Client: The target is a response regulatory domain-containing protein from Chloroflexota: MDKVILIVEDDTGLWSMYRHVLRDCTYPLLFARSGDEALTALETKQPVLIFLDIRLPIVSGEDILEKIHQEPRLISTPVVVTTSMREDDIHIPGSYYLRKPIRPETIRDYAERLLHINA

My starting binder is this nanobody: QVQLVESGGGSVQAGGSLRLSCVASGDISNIFLYGWFRQAPGKEREGVAALFASNGSAYYADSVKGRFTVSLDNAKNTVYLQMNSLKPEDTALYYCAAVLALPYPDPEGPPNAYWGQGTQVTVSA

Structure prediction before any mutation:
Amino acid sequence: MDKVILIVEDDTGLWSMYRHVLRDCTYPLLFARSGDEALTALETKQPVLIFLDIRLPIVSGEDILEKIHQEPRLISTPVVVTTSMREDDIHIPGSYYLRKPIRPETIRDYAERLLHINA
Amino acid sequence: QVQLVESGGGSVQAGGSLRLSCVASGDISNIFLYGWFRQAPGKEREGVAALFASNGSAYYADSVKGRFTVSLDNAKNTVYLQMNSLKPEDTALYYCAAVLALPYPDPEGPPNAYWGQGTQVTVSA
């Protein structure tokens, strides 16, 4: 399976930020704008890092996270969940998280750290 | 910090059985998932089993489903992989992994997953 950085984000305006910030990463970026596109990507690709918006149309980010956790080839892939939820309301087991609004440098820092862990 | 130590590897003939053990120690109260992975020579590491620490639900790769069983003894903090009907293609270095429940928004924070050093399984035809 091809290795990618998977970005699950329905706001396509944010895709330019991800492309810019991650432009020097050695893995190609794959974008999914909905939960069902993300599920297809998970079946056909081997993500080495996933950025996941918890609020998605069609299939929720929570459902995608559950699918990742139930698939042995995916459980070691780091997931960074992006959310507008307040910190006290967040319970996202097995994930890193970022609260919106997203600072671009934070995305780069996560990618550098987390891709190194899985090398 | 979590430490994982695998044991129970060895050599068997095709059709045989082995049971691998993985003892977890350290700051283990926040382990969310255990996983078993394997890496054959010249191949990429692949996940073979996952187990939720809270309720014992288990999931398997298609290549091992029906032959392998993962289980947890909470009293001993030990995860087992029972491998039955072994085939030569199961030959690999087997790793235990633990995934933590806590979110770590700071990239400088501790890792969310820990790995053992592996135990070798060799299945001869």

Where do they meet?

Consultant: The structures and binding effects here are all computed, not measured. Numbering runs sequentially along each chain, without an antibody scheme. The binder's CDR1 and CDR2 loops and nearby framework cover target His69, Gln70, Ile75 and Ser76. Its CDR3 loop follows the target from Gly94 to Tyr97 and reaches the helix bearing Tyr110 and Arg113.

Client: The first trial is Leu33Ile in CDR1, where leucine rests against target His69 and Ile75. Is the variant predicted to bind worse?

Consultant: No, better, so the swap is kept. Isoleucine touches the same residues. Its branching may fit differently, but the contacts don't explain the gain.

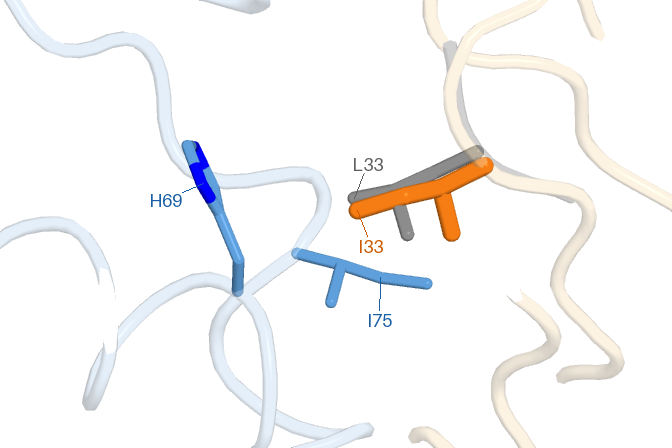
Leu33Ile beside target His69 and Ile75, with the old side chain gray, the new one orange and target residues blue. In every panel, a dashed line is a polar contact in that particular model; the text counts only contacts that most of the models share.

Client: Binder Gly35, also in CDR1, only grazes target Ile75. Is Gly35Met worse in predicted binding than the best design so far?

Consultant: Yes, far worse, and the variant can't be placed on the target with confidence. Glycine has no side chain, so there may be no room here for methionine.

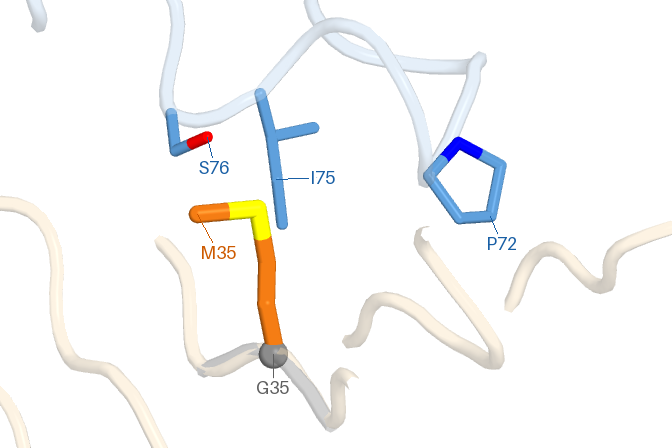
Gly35Met laid onto the earlier design's pose, near target Pro72, Ile75 and Ser76.

Client: In CDR2, Ala50 sits against target Pro72 and Ile75. Is it correct to expect Ala50Asp to outperform the best design so far?

Consultant: Incorrect; it is predicted to underperform badly, and no reliable binding arrangement emerges. Burying a charge against those nonpolar side chains is probably costly.

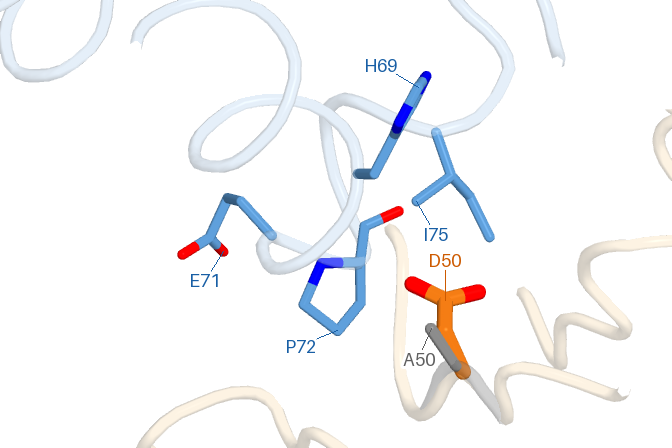
Ala50Asp laid onto the earlier design's pose, near target His69, Glu71, Pro72 and Ile75.

Client: Tyr104 in CDR3 now just brushes target Tyr97. Should we expect Tyr104Gly to bind worse?

Consultant: No, the prediction is better, and it joins Leu33Ile. Glycine hardly touches target Tyr96, but binder Pro103 now settles on target Ser95 and Tyr96, and binder Val99 on target Ile75. Losing the ring, or gaining backbone freedom, may let the loop lie closer.

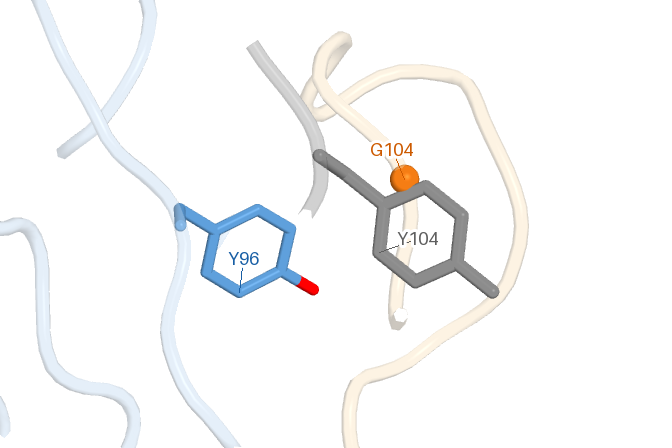
Tyr104Gly beside target Tyr96.

Client: Val99Lys, Leu100Pro and Leu102Lys come together in CDR3. Val99 contacts target Ile75, Leu100 grazes target Gly94, and Leu102 has no steady partner. Is this variant computed to be worse than the best design so far?

Consultant: No, it's better, and all three carry forward. Lys99 hydrogen-bonds to the target backbone at Ile75 and Gly94, Pro100 still grazes Gly94, and Lys102 just reaches target Glu87. Binder Pro105 shifts its backbone hydrogen bond from target Tyr110 to Arg113, while binder Phe32 and Ala50 lose some packing. Lysine's bonds may contribute, but no swap is tested alone.

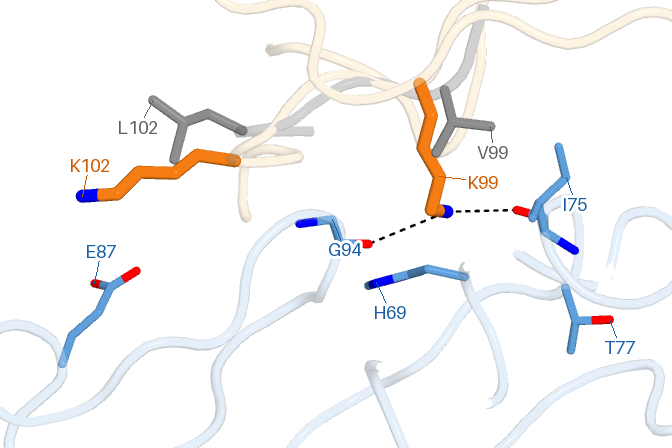
Val99Lys and Leu102Lys with target His69, Ile75, Thr77, Glu87 and Gly94.

Client: Phe52 in CDR2 leans on target His69. Is it correct to say Phe52Tyr improves predicted binding?

Consultant: Incorrect; it is on par with the best design so far, so phenylalanine stays. Tyrosine only skims target Glu66, His69 and Gln70, and its hydroxyl seems to find no useful partner.

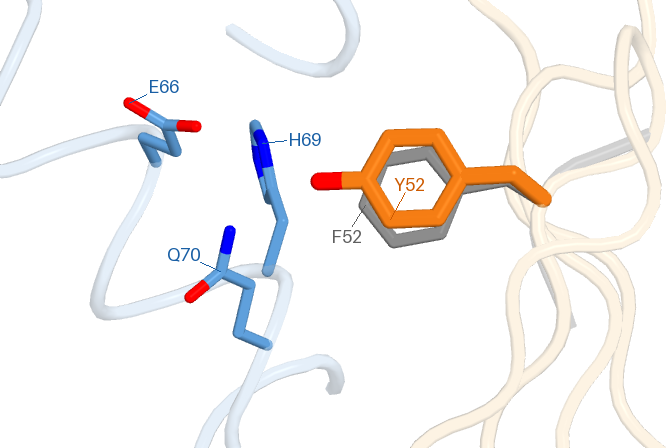
Phe52Tyr beside target Glu66, His69 and Gln70.

Client: Take Tyr59Ala in CDR2 with Pro100Asp and Gly104Gln in CDR3. Tyr59 lies against target Gln70 and Pro72, Pro100 grazes target Gly94, and Gly104 brushes target Tyr96 and Arg113. Is this variant expected to bind worse?

Consultant: Yes, far worse. Ala59 keeps target Pro72 but loses Gln70, the new CDR3 side chains make only glancing contact, and binder Ala50 leaves target Ile75. Lost aromatic packing or an altered loop shape could each be responsible.

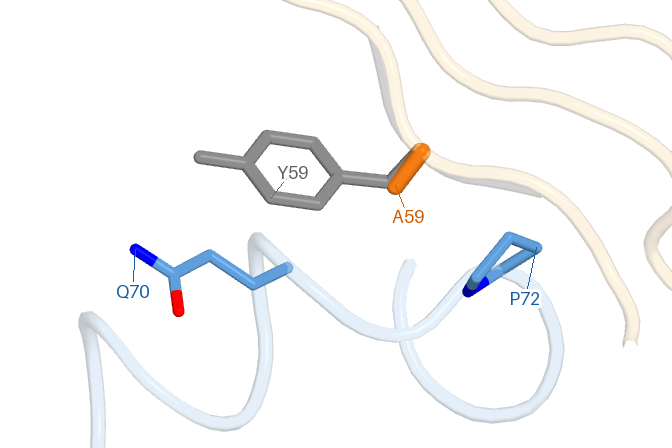
Tyr59Ala beside target Gln70 and Pro72.

Client: Binder Ile33 now rests on target His69 alone. Is the reversal, Ile33Leu, worse in modelled binding than the best design so far?

Consultant: No, they're comparable, and isoleucine stays. Leucine touches target His69 and Ile75, while binder Lys99 loses its hold on target Gly94 and packs against Ile75. Isoleucine's earlier advantage may depend on the surrounding design.

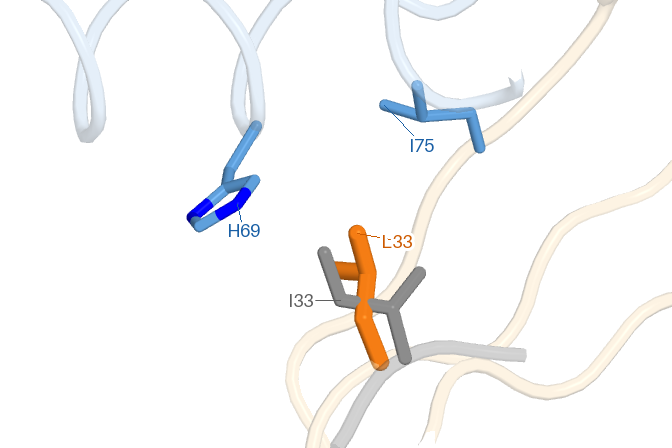
Ile33Leu beside target His69 and Ile75.

Client: Consider Lys99Arg, Gly109His and Pro110Leu in CDR3. Lys99 bonds to the target backbone at Ile75 and Gly94, Gly109 has no stable contact, and Pro110 skims target Tyr96. Is it correct to expect stronger binding?

Consultant: Incorrect; the variant is predicted to underperform. Arg99 adds hydrogen bonds to the target backbone at Leu74 and Thr77, Leu110's backbone bonds to target Tyr96, and His109 finds no partner. However, binder Phe37 loses target Ser76, and binder Pro105 its bond to target Arg113. Those losses may outweigh the gains, though no single swap can be blamed.

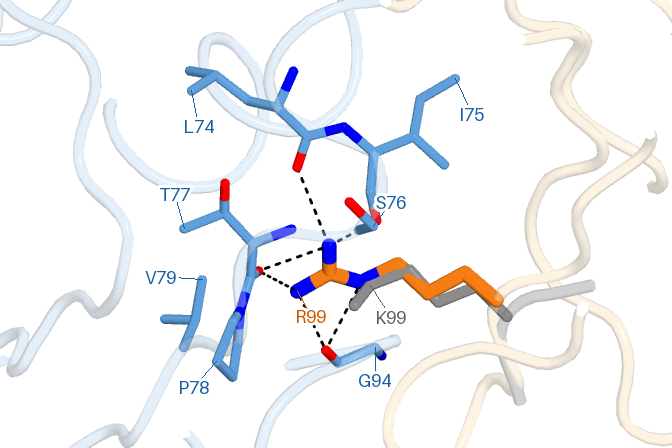
Lys99Arg among target Leu74, Ile75, Thr77, Gly94 and their neighbors.

Client: Asn55Ser and Ala58Thr in CDR2 come with Ala101Leu in CDR3. Only Ala101 has a steady contact, a backbone-to-backbone hydrogen bond with target Gly94. Is predicted binding worse than for the best design so far?

Consultant: No, they're comparable, and the swaps aren't kept. Ser55 and Thr58 remain unengaged. Leu101 retains the bond and adds packing on target Pro93, while binder Ala50 loses target Ile75. A bond between backbones can plausibly tolerate different side chains.

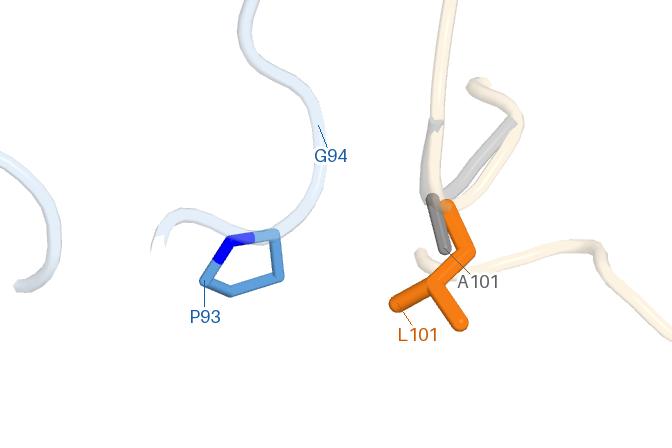
Ala101Leu beside target Pro93 and Gly94.

Client: What of Lys102Arg, Pro103Gly and Gly104Met in CDR3? Pro103 lies along target Gly94, Ser95 and Tyr96, while Lys102 brushes target Glu87, and Gly104 target Tyr96 and Arg113. Is it correct to predict that this outperforms the best design so far?

Consultant: Incorrect; it falls far behind. Arg102 has no steady contact, and Gly103 and Met104 only skim the target strand. Binder Lys99 loses its bond to target Gly94, and binder Pro105 switches from target Arg113 to Tyr110. Losing proline's rigidity and packing may matter, but the swaps can't be separated.

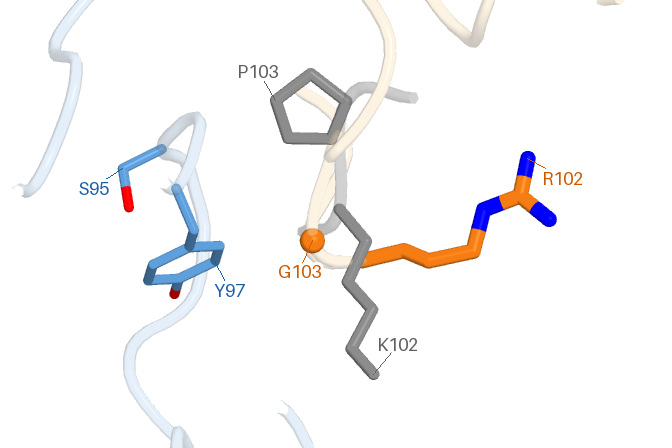
Pro103Gly and Lys102Arg with target Ser95 and Tyr97, the old binder laid onto the new pose.

Client: Further along CDR3, Pro107 rests on target Arg113. Is Pro107Leu predicted to bind worse?

Consultant: No, about equally, so proline remains. Leucine contacts target Tyr96, Tyr110, Arg113 and Leu114, and its backbone bonds to Arg113. The wider contact brings no clear gain, perhaps because the loop loses stiffness.

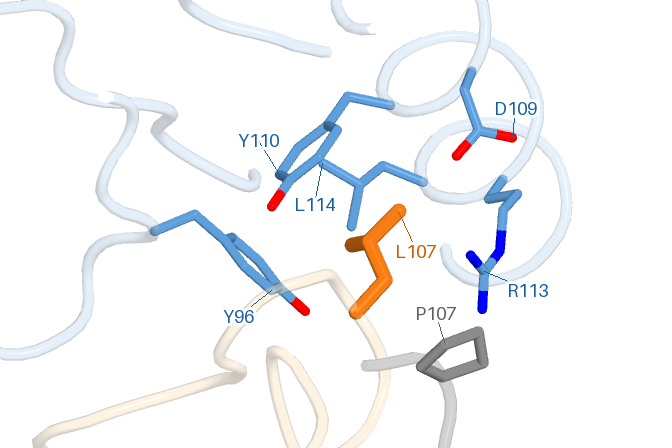
Pro107Leu among target Tyr96, Asp109, Tyr110, Arg113 and Leu114.

Client: Pro103Lys alone replaces the CDR3 proline lying on target Gly94, Ser95 and Tyr96. Is its computed binding worse than that of the best design so far?

Consultant: Yes, much worse. Lysine touches the same residues, but binder Lys99 and Pro105 lose their bonds to target Gly94 and Arg113, respectively, and binder Asn112 stops packing on target Tyr96. Proline probably holds the loop in a shape that supports those contacts.

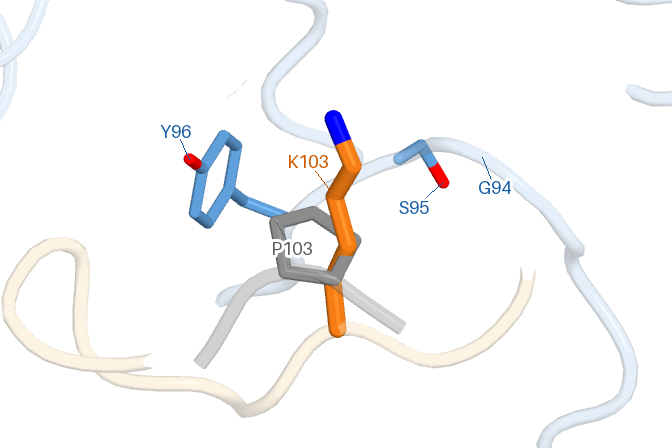
Pro103Lys beside target Gly94, Ser95 and Tyr96.

Client: Back in CDR1, Ile33 touches target His69. Is it correct to expect Ile33Tyr to bind better?

Consultant: Incorrect; it is predicted to underperform by a wide margin. Tyrosine packs against target His69 and Ile75 and hydrogen-bonds to the His69 backbone, so the contacts don't explain the drop. The ring may be too bulky to sit comfortably.

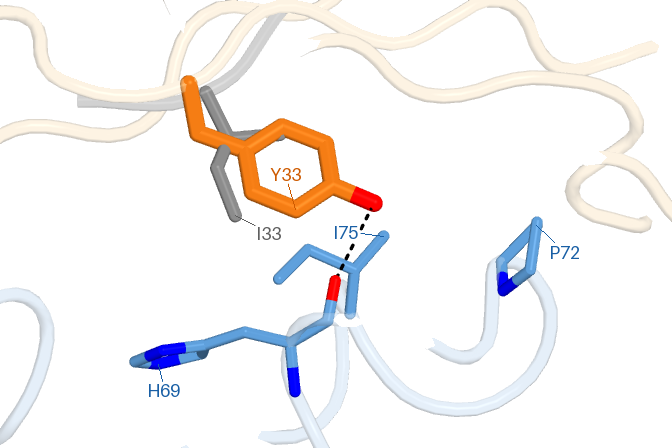
Ile33Tyr beside target His69, Pro72 and Ile75.

Client: Ala50Leu and Phe52Gln in CDR2 come with Ala101Lys in CDR3. Ala50 touches target Ile75, Phe52 touches target His69, and Ala101 bonds to target Gly94. Should we expect worse binding?

Consultant: No, about equal, and none is adopted. Leu50 spreads over target His69 through Pro72 as well as Ile75, Gln52 bonds to the His69 backbone, and Lys101 keeps its backbone bond while touching target Pro93. Binder Lys99 loses its hydrogen bonds to the target, which may offset those gains.

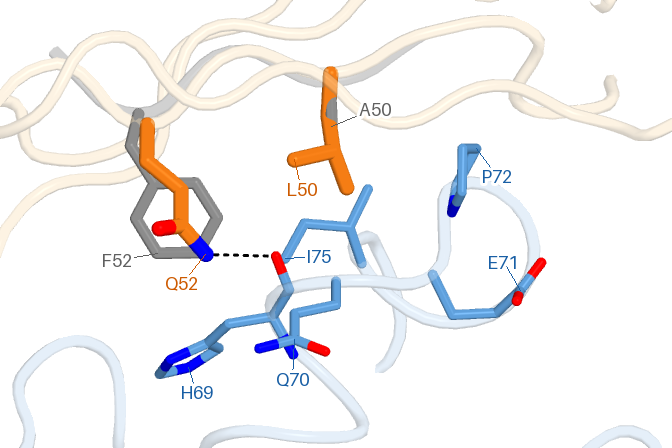
Ala50Leu and Phe52Gln with target His69, Gln70, Glu71, Pro72 and Ile75.

Client: Asn112 in CDR3 bonds to the backbone of target Ser76, packs against target Pro78 and Tyr96, and bonds to Tyr96 through its own backbone. Is Asn112Phe predicted to be worse than the best design so far?

Consultant: Yes, far worse. Phenylalanine lies against target Ile75 and Ser76 instead, without those bonds, and binder Ala50, Tyr59 and Lys99 each lose contact. A large ring with no hydrogen-bonding group probably both removes an anchor and shifts the binder.

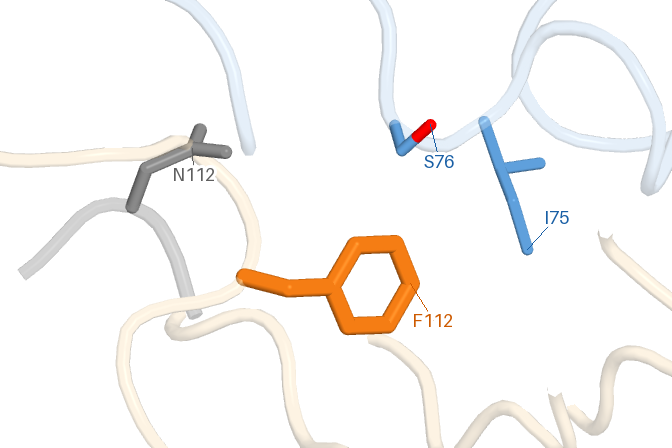
Asn112Phe beside target Ile75 and Ser76, the old binder laid onto the new pose.

Client: Pro100 in CDR3 only grazes target Gly94. Is it correct to say Pro100Phe outperforms the best design so far in predicted binding?

Consultant: Incorrect; it greatly underperforms. Phenylalanine also hardly touches Gly94. Some packing appears elsewhere, but binder Phe37, Tyr59 and Pro105 lose their contacts with target Ser76, Pro72 and Arg113, respectively. This position likely acts through loop shape.

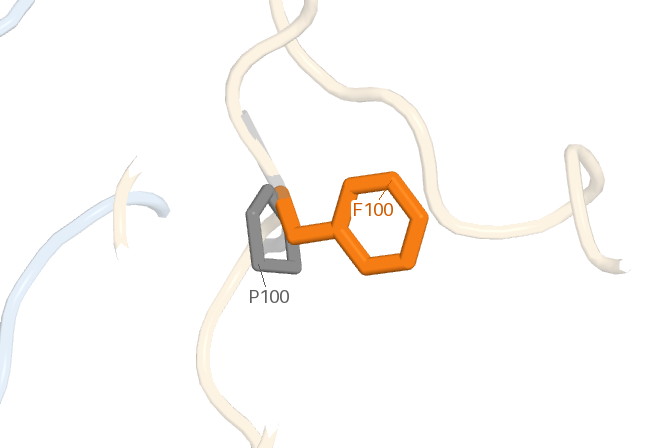
Pro100Phe, with no target residue close enough to be drawn.

Client: Which design comes out best overall?

Consultant: The one carrying Leu33Ile, Val99Lys, Leu100Pro, Leu102Lys and Tyr104Gly. It is predicted to bind far better than the start, and its interface is modelled with confidence: QVQLVESGGGSVQAGGSLRLSCVASGDISNIFIYGWFRQAPGKEREGVAALFASNGSAYYADSVKGRFTVSLDNAKNTVYLQMNSLKPEDTALYYCAAKPAKPGPDPEGPPNAYWGQGTQVTVSA

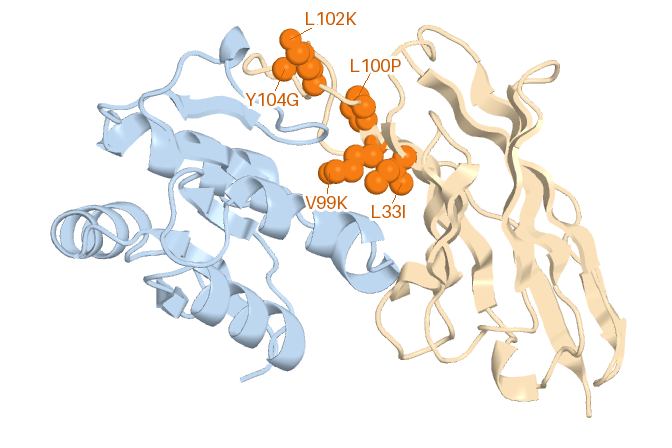
The whole final complex, with the target pale blue, the binder pale orange and side chains that differ from the start as orange spheres.

Client: So what does this target want from a binder?

Consultant: Around target His69, Gln70, Pro72 and Ile75, the predictions favor largely nonpolar packing of the right size. On the binder, that means isoleucine or leucine at 33, glycine at 35 and alanine at 50, where leucine is tolerated alongside other swaps. Phenylalanine or tyrosine serves at 52, with Tyr59 on the same patch. Framework Phe37 and Trp115 cover target Ser76, and binder Glu44 forms a salt bridge with target Lys3, though no trial tests these three.

Along target Gly94 to Tyr96, they favor a closely fitting CDR3, with Lys99 and the backbone at 101 bonding to the target backbone, prolines at 100 and 103, and glycine at 104. Small, polar Asn112 ties the loop to target Ser76 and Tyr96, while binder residues 105 to 107 meet target Arg113.

They disfavor aspartate at 50, methionine at 35, lysine at 103 and the aromatic rings tried at 33, 100 and 112. Extra contacts alone don't ensure better predicted binding, so judge a swap by what happens across the whole interface.